Substitutions in a minibinder designed against a Chthoniobacter DUF4440 domain-containing protein

The target was a DUF4440 domain-containing protein from Chthoniobacter.

Target sequence: MSRPFLIFTLLAVLFMGQVSRADEAADKEQLREIEKRSAASLVNGDFQMLGSIFAEEWTLVSDDGQVLSRQQIFGQLRNGDLRFTSYALGDLDLRIFGDTAIVIGRGAPHGEYRGERFETNELFTDTFIRVGGQWRCILSHTSTLPQ

Starting binder sequence: MKKRRYKSRKKAKKLIREALRNKGNPKIISKLIKEIRKLEKKNGGFKGLSWFFLIAFSQLEKKL

A model of the two together, with the target as the first chain:
């Protein structure tokens, strides 16, 4: 391989590395925005936005040992049994693996369930896949933290 | 006061988890639901339970 050809090959590898890092940063920014919109949409009851974020097959694994479906959670929001009054987000740790992503975060859901108030702090893990250029949440795992 | 609330939350969570583990046994679920409601009355509500625990308890009661 001639020296000019080797130099062009090395520059292409460096350029591809910079593009990959920029793509990862853009993906992290998108996922950070998605987590903010998810929290806001839970409070506002924005089912169109929630449906665009959470896949049909999305499930929530909770520290009570349940596996709750999207239908079960959205059903409770639609019928008014579950209502969020606020959902403050804390720090997010976003990890991109091609078309899969993991977000580890802290949240503080406040609201009511059938007249019973809740005010808790949670540590959550959300798993996203890219489908048709869009990030969709397919799995959430939560733990309730001490106050 | 904080320690007492933490122990009360821990007990309520434990009872709800036990009821979930016994979903196929209506007599056990009925007994545990009564204990959970007694605890609620004693404490003036479900102090510090998360929304997913509250959903779980509601679903257990519906089956009754």
């Amino acid at each position: 391989m001639s020296r000019p050809f080797l130099i062009f090959t090395l520059l292409a590898v460096l350029f591809m590395g910079q593009v990959s890092r920029a793509d990862e940063a853009a993906d992290k920014e998108q996922l950070r925005e998605i987590e903010k919109r998810s929290a806001a949409s839970l409070v506002n009851g924005d089912f169109q936005m929630l449906g665009s974020i959470f896949a049909e097959e999305w499930t929530l694994v909770s520290d009570d040992g349940q596996v709750l479906s999207r239908q079960q959670i959205f059903g409770q929001l639609r019928n008014g049994d579950l209502r969020f009054t606020s959902y403050a987000l804390g720090d997010l740790d976003l990890r991109i693996f091609g078309d899969t992503a993991i977000v580890i975060g802290r949240g503080a859901p406040h609201g009511e369930y059938r007249g019973e108030r809740f005010e808790t702090n949670e540590l959550f893990t959300d798993t996203f896949i890219r489908v048709g250029g869009q990030w969709r949440c397919i799995l959430s795992h939560t733990s309730t933290l001490p106050q | 006061m904080k320690k007492r609330r933490y122990k009360s939350r821990k007990k309520a969570k434990k009872l709800i988890r036990e009821a979930l583990r016994n979903k196929g046994n209506p007599k056990i679920i009925s007994k545990l639901i009564k204990e959970i409601r007694k605890l609620e009355k004693k404490n003036g509500g479900f102090k510090g339970l998360s929304w997913f625990f509250l959903i779980a308890f509601s679903q257990l009661e519906k089956k009754l």

All structures and all changes in binding were computational predictions, and none was checked by experiment.

The first candidate carried F53R+S58P in the binder's third helix. Phe53 had rested against the target's Asp64, while Ser58 had hydrogen-bonded to the target's Tyr113 and Arg114. The pair was predicted to destabilize the complex, and the starting design was kept. No reliable binding pose emerged. Proline lacks both the serine hydroxyl and a backbone amide hydrogen, so it may have disrupted the helix as well as the contacts, although Arg53 could also have contributed.

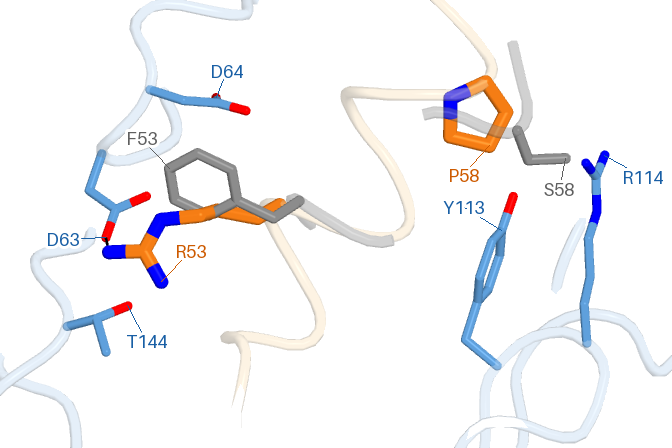
F53R+S58P near the target's Asp64, Tyr113 and Arg114, with old side chains in gray, new ones in orange and target residues in blue. Each close-up shows one of several predicted models, with close polar atoms joined by dashes; the description keeps to bonds found in a majority of the models.

The second candidate combined R17E+L54D. Arg17, in the first helix, had hydrogen-bonded to the backbone of the target's Asp63 and touched Asp64; Leu54, in the third, had lain against the target's Tyr113, Glu116 and Phe118. The prediction was deleterious, and the binder could not be placed with confidence. Both substitutions brought negative charge toward acidic target residues, which probably caused repulsion.

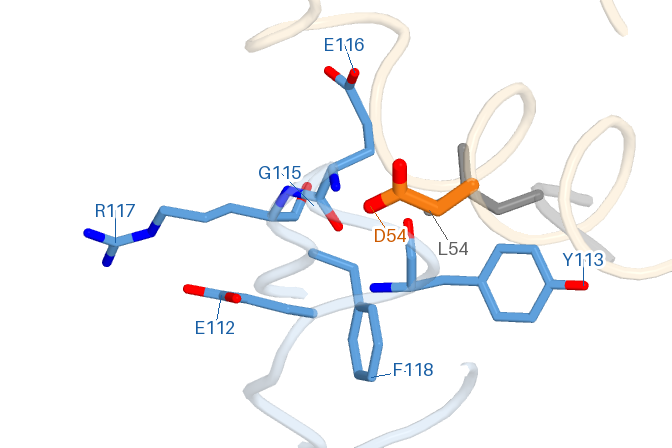
L54D, overlaid on the earlier design's pose, beside the target's Tyr113, Glu116 and Phe118.

L54A+I55M changed the same leucine and its neighbor Ile55, which had touched only the target's Tyr113. This candidate was predicted to be neutral and was not adopted. Ala54 retained only the Tyr113 contact, whereas Met55 reached the target's Leu68 and Gln76 as well as Tyr113. The longer methionine may have compensated for the surface lost with leucine.

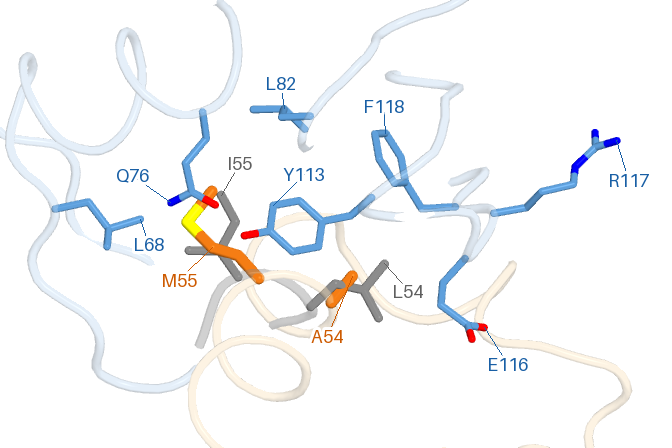
L54A+I55M with the target's Leu68, Gln76, Tyr113 and Phe118.

W51P+F52E replaced two aromatic residues of the third helix. Trp51 had occupied a hydrophobic pocket formed by the target's Leu60, Leu82, Phe84, Pro109 and Phe118, and had hydrogen-bonded to Glu122. Phe52 had contacted the target's Ser62, Glu122 and Thr142, with a backbone hydrogen bond to Gln66. The substitutions were predicted to be harmful, leaving no dependable pose. Proline was probably too small to fill the pocket, and Glu52 may have been repelled by Glu122.

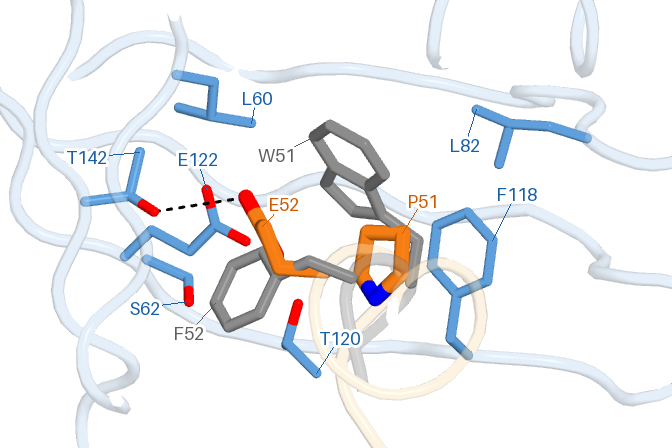
W51P+F52E among the target's Leu60, Ser62, Leu82, Phe118 and Glu122.

In W51R+A56K, the pocket tryptophan was exchanged along with Ala56, which had sat against the target's Gln66. Destabilization of the complex was predicted, and the model did not settle on a pose. Arginine is large, but burying its charge among nonpolar side chains would be costly. The effect of Lys56 could not be separated.

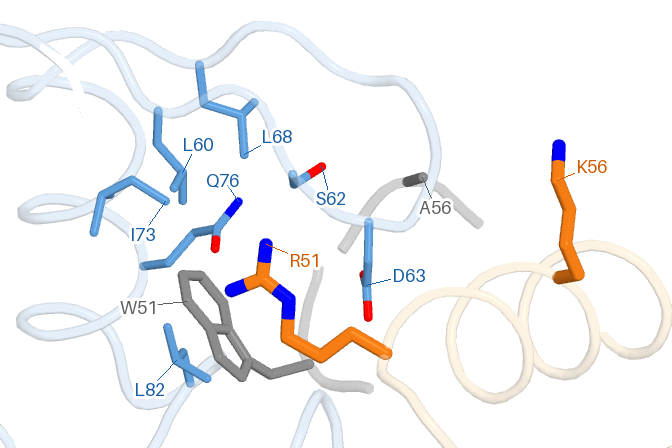
W51R+A56K near the target's Leu60, Leu68, Ile73 and Leu82.

The sixth candidate, W51P+F52A, removed the ring in the pocket and the ring beside the target's Ser62 and Thr142. It was predicted to be deleterious and gave no trustworthy pose. Because alanine is uncharged, repulsion at position 52 was evidently not needed for such an outcome, and lost aromatic packing was the likelier cause.

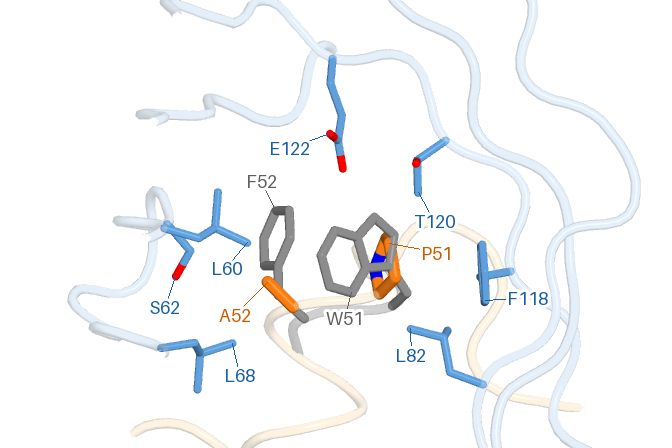
W51P+F52A with the target's Leu60, Ser62, Leu82 and Phe118.

L20R+E40D altered the first and second helices. Leu20 had leaned on the target's Asp64 and Gln66, and Glu40 had been close to the like-charged target residue Glu116. The changes were predicted to be harmless but offered no gain, so the starting design remained. Arg20 hydrogen-bonded to Gln66 and the Asp64 backbone, while Asp40 preserved the unfavorable charge pairing. The binder's Lys13 gained a salt bridge to the target's Asp63, but Arg17 lost its hydrogen bond there, suggesting a roughly even exchange.

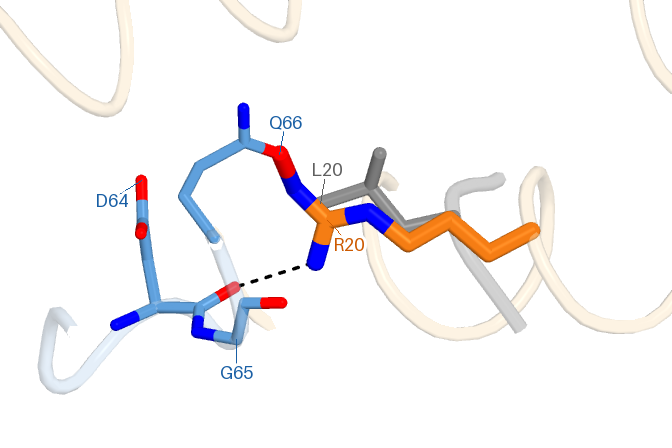
L20R beside the target's Asp64, Gly65 and Gln66.

E40Q+G48E removed that charge near the target's Glu116 and replaced Gly48, a binder loop residue that had only grazed the target's Thr120. The predicted effect was neutral, and neither substitution was retained. Gln40 hydrogen-bonded to Glu116, and Glu48 touched the target's Gln147. Any benefit may have been offset by losses elsewhere, including the hydrogen bond from Trp51 to the target's Glu122.

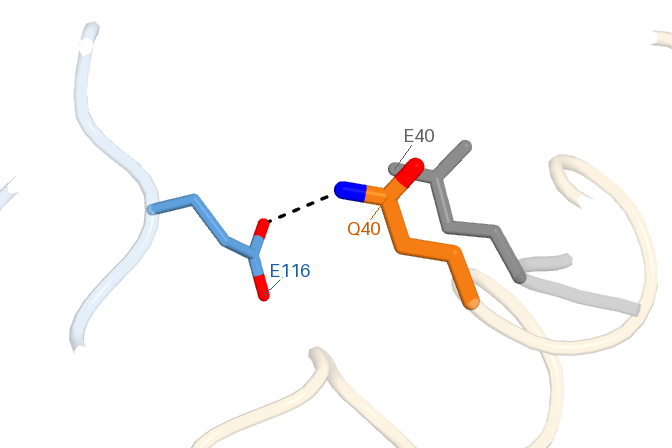
E40Q next to the target's Glu116.

R9F+K47R changed a first-helix residue and a loop residue, neither of which had consistently contacted the target. The pair was predicted to be beneficial, and this candidate became the best design so far. Neither new side chain made a steady contact in this model. Elsewhere, the binder's Lys13 formed a salt bridge with the target's Asp63 and the Ala56 backbone hydrogen-bonded to the target's Gln66, while Ser58 lost its hydrogen bond to Tyr113. These scattered shifts did not clearly explain the gain.

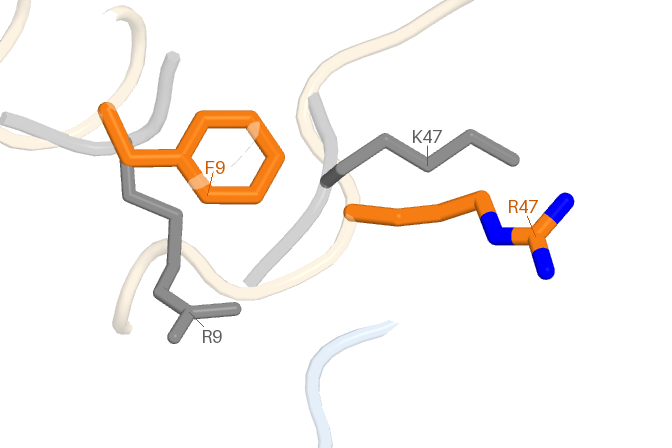
R9F+K47R, with no target residue near enough to be drawn.

On this new background, W51P+L54I replaced the tryptophan, whose pocket now included the target's Ile73, and the leucine against the target's Tyr113, Glu116 and Phe118. The candidate was predicted to destabilize the complex and was discarded. Ile54 kept all of the leucine's partners, but Pro51 touched only Phe118. The vacated pocket was therefore the more plausible cause.

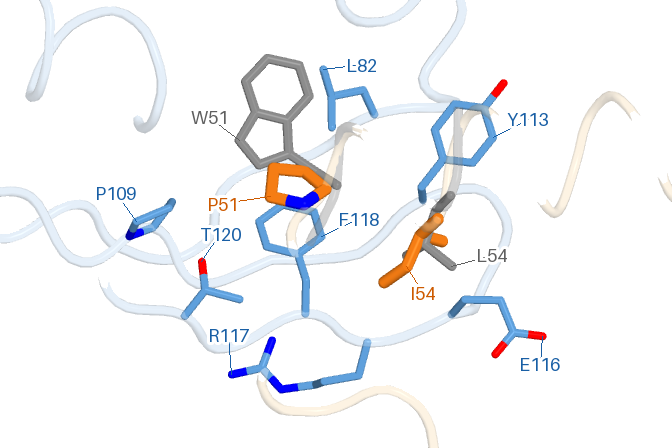
W51P+L54I with the target's Leu82, Pro109, Tyr113 and Phe118.

F52Q+I55M came next. Phe52 had been in contact with the target's Leu60, Ser62 and Thr142, and Ile55 with its Tyr113. The combination was predicted to be helpful and joined R9F+K47R in the best design so far. Gln52 kept the Ser62 contact and the backbone hydrogen bond to the target's Gln66, and added a hydrogen bond to Thr142. Met55 again extended to the target's Leu68 and Gln76. A neutral amide may have suited the hydroxyl-bearing surface, and the methionine's reach may have paid off with Leu54 intact, but their shares were not resolved.

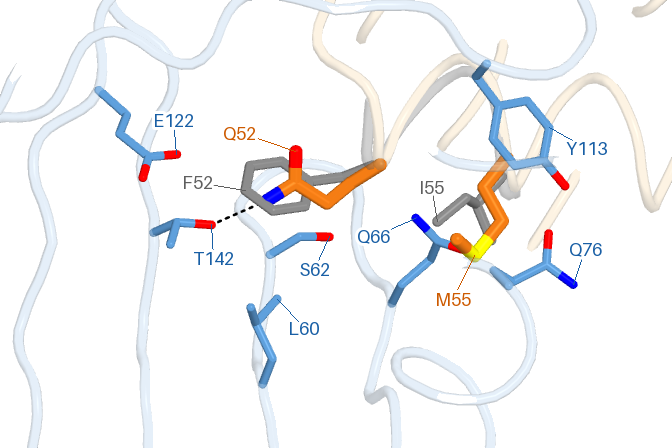
F52Q+I55M near the target's Ser62, Gln76, Tyr113 and Thr142.

F9Y+I16S modified the first helix. In the model of the best design so far, Phe9 had come to rest on the target's Thr144 and Pro146, and Ile16 on its Asp64. This candidate was predicted to be strongly deleterious and was set aside. Tyr9 touched only Thr144, and Ser16 had no lasting target contact. Reduced nonpolar contact along this helix may have been responsible, although these modest losses did not fully account for so large an effect.

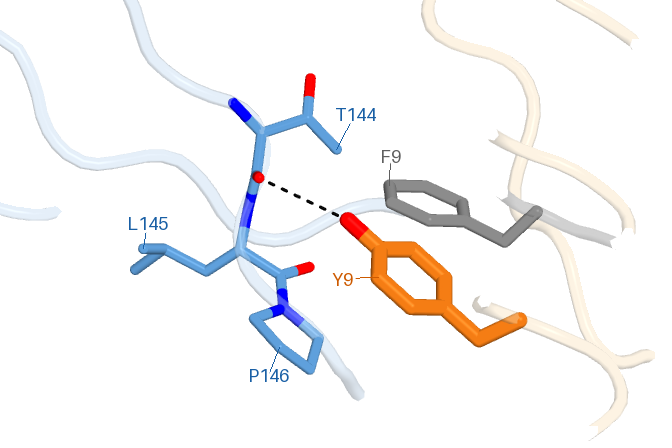
F9Y beside the target's Thr144, Leu145 and Pro146.

S58F+K62D changed the far end of the third helix. Ser58 had touched the target's Tyr113 and hydrogen-bonded to its Arg114, whereas Lys62 had had no regular partner. The pair was predicted to stabilize the complex and was carried into the best design so far. Phe58 lay across Tyr113, Arg114 and Glu116, and Asp62 formed a salt bridge with Arg114. The ring probably covered more surface than serine had, and the charge reversal complemented the arginine; either or both could have produced the gain.

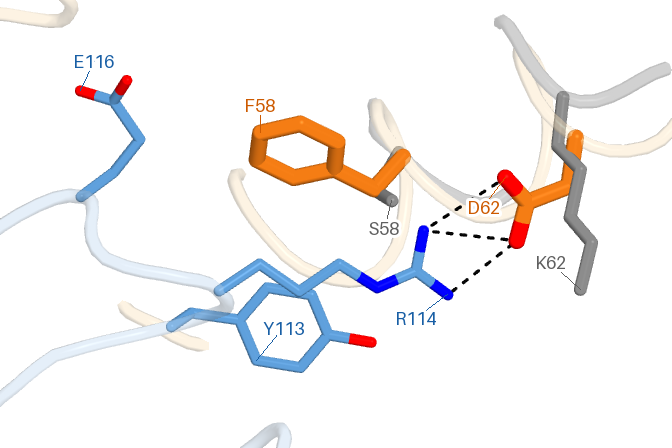
S58F+K62D with the target's Tyr113, Arg114 and Glu116.

S50T+Q52Y altered the start of the same helix and the loop before it. Ser50 had by then hydrogen-bonded to the target's Asp63, and Gln52 had touched Asp63 and hydrogen-bonded to the target's Thr142. The prediction was markedly harmful, with no credible pose, and both substitutions were dropped. Threonine's added methyl may have crowded the Asp63 contact, or tyrosine's hydroxyl may not have fitted where phenylalanine and glutamine had.

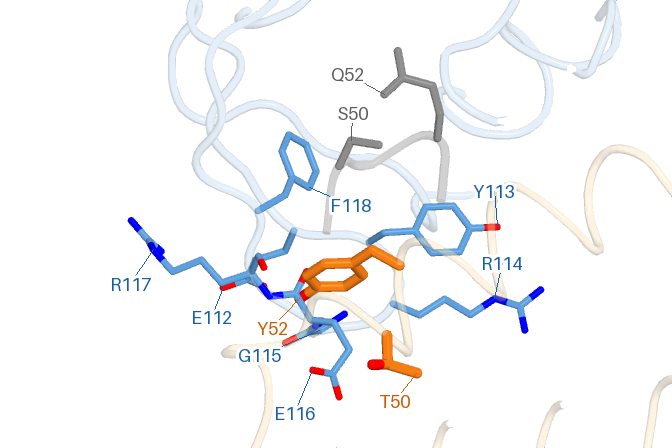
S50T+Q52Y, superimposed on the earlier design's pose, with the target's Tyr113, Arg114, Glu116 and Phe118.

In L20A+F46Y, Leu20 had covered the target's Asp64 and Gln66, and the loop residue Phe46 had adjoined the target's Glu116. Substantial destabilization was predicted, and the candidate was not kept. Tyr46 maintained the Glu116 contact, but Ala20 scarcely reached Gln66. The binder also lost the hydrogen bonds from Lys23 to Gln66 and from Ser50 to the target's Asp63. Since arginine had been tolerated at position 20, side-chain length may have mattered more there than hydrophobicity.

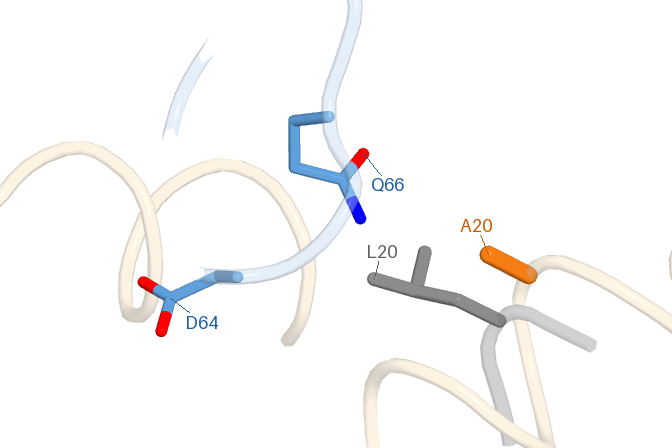
L20A near the target's Asp64 and Gln66.

S50I+F58Y replaced the serine bonded to the target's Asp63 and the phenylalanine spanning its Tyr113, Arg114 and Glu116. The pair was predicted to be highly deleterious and was rejected; the binder's placement was uncertain. Isoleucine could not supply the side-chain hydrogen bond and, like threonine, branches close to the backbone. This suggested a tight space at position 50, though a penalty from Tyr58 could not be excluded.

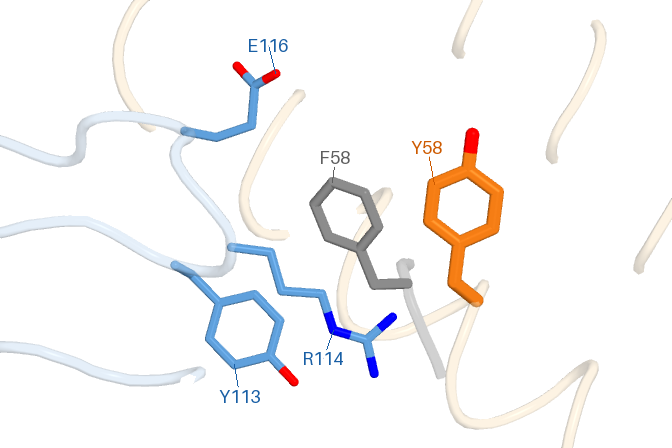
F58Y, placed on the earlier design's pose, beside the target's Tyr113, Arg114 and Glu116.

L49N+F53A changed a loop leucine that had brushed the target's Phe118 and Thr120, and the phenylalanine lying over its Asp63 and Asp64. The candidate was predicted to be very harmful, yielded no convincing pose and was not pursued. Both substitutions removed hydrophobic bulk, which may have supported the binder's own fold as well as the interface.

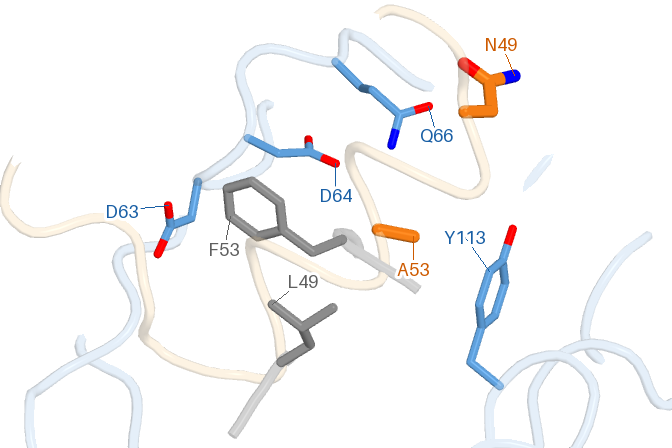
L49N+F53A with the target's Asp63, Asp64, Gln66 and Tyr113.

L54Y+M55S replaced the leucine against the target's Tyr113, Glu116 and Phe118, and the methionine against its Gln76 and Tyr113. These changes were predicted to be deleterious, so the best design so far stood. Tyr54 no longer touched Phe118, while Ser55 hydrogen-bonded to Gln76 and stayed beside Tyr113. That polar contact apparently did not make up for the reduced nonpolar packing and for hydrogen bonds lost by the binder's Lys23 and Ser50.

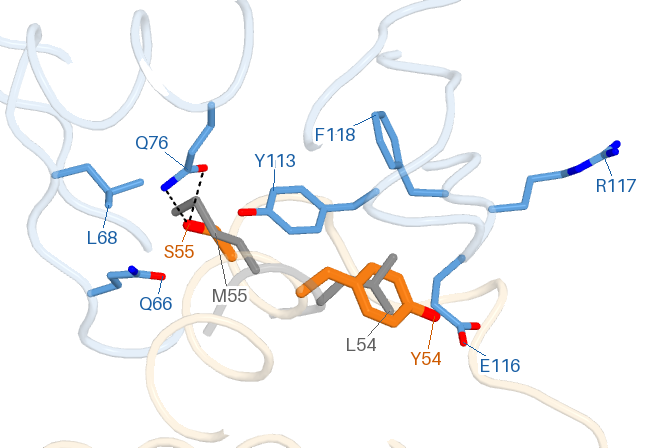
L54Y+M55S near the target's Gln76, Tyr113, Glu116 and Phe118.

The best design overall was the thirteenth candidate, which carried R9F+K47R+F52Q+I55M+S58F+K62D. It was predicted to bind far better than the starting design, and its interface was modelled with confidence.

Final binder sequence: MKKRRYKSFKKAKKLIREALRNKGNPKIISKLIKEIRKLEKKNGGFRGLSWQFLMAFFQLEDKL

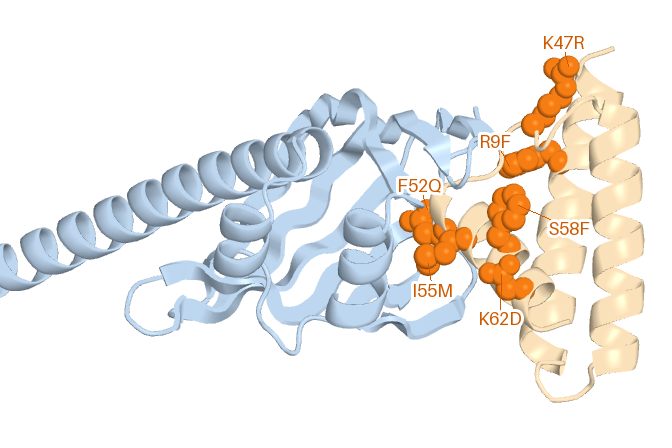
The whole final complex, with the target in pale blue, the binder in pale orange and side chains that differ from the start as orange spheres.

Overall, the predictions favored an interface carried by the binder's third helix, with Trp51 filling the target pocket of Leu60, Ile73, Leu82, Phe84, Pro109 and Phe118. Around the target's Tyr113, they favored nonpolar side chains: leucine at binder position 54, the long methionine at 55 and phenylalanine at 58. The preferred polar partners were Ser50 for the target's Asp63, Gln52 for its Thr142 and Asp62 for its Arg114. Along the target's Asp63 to Gln66, the predictions supported keeping the binder's Ile16, Arg17 and Phe53, and a long side chain at position 20. They argued against proline or arginine at 51, proline at 58, branched residues at 50, glutamate, alanine or tyrosine at 52, and acidic residues at 17 and 54, which faced acidic parts of the target. Because every candidate changed two positions, each single-residue preference remained an inference.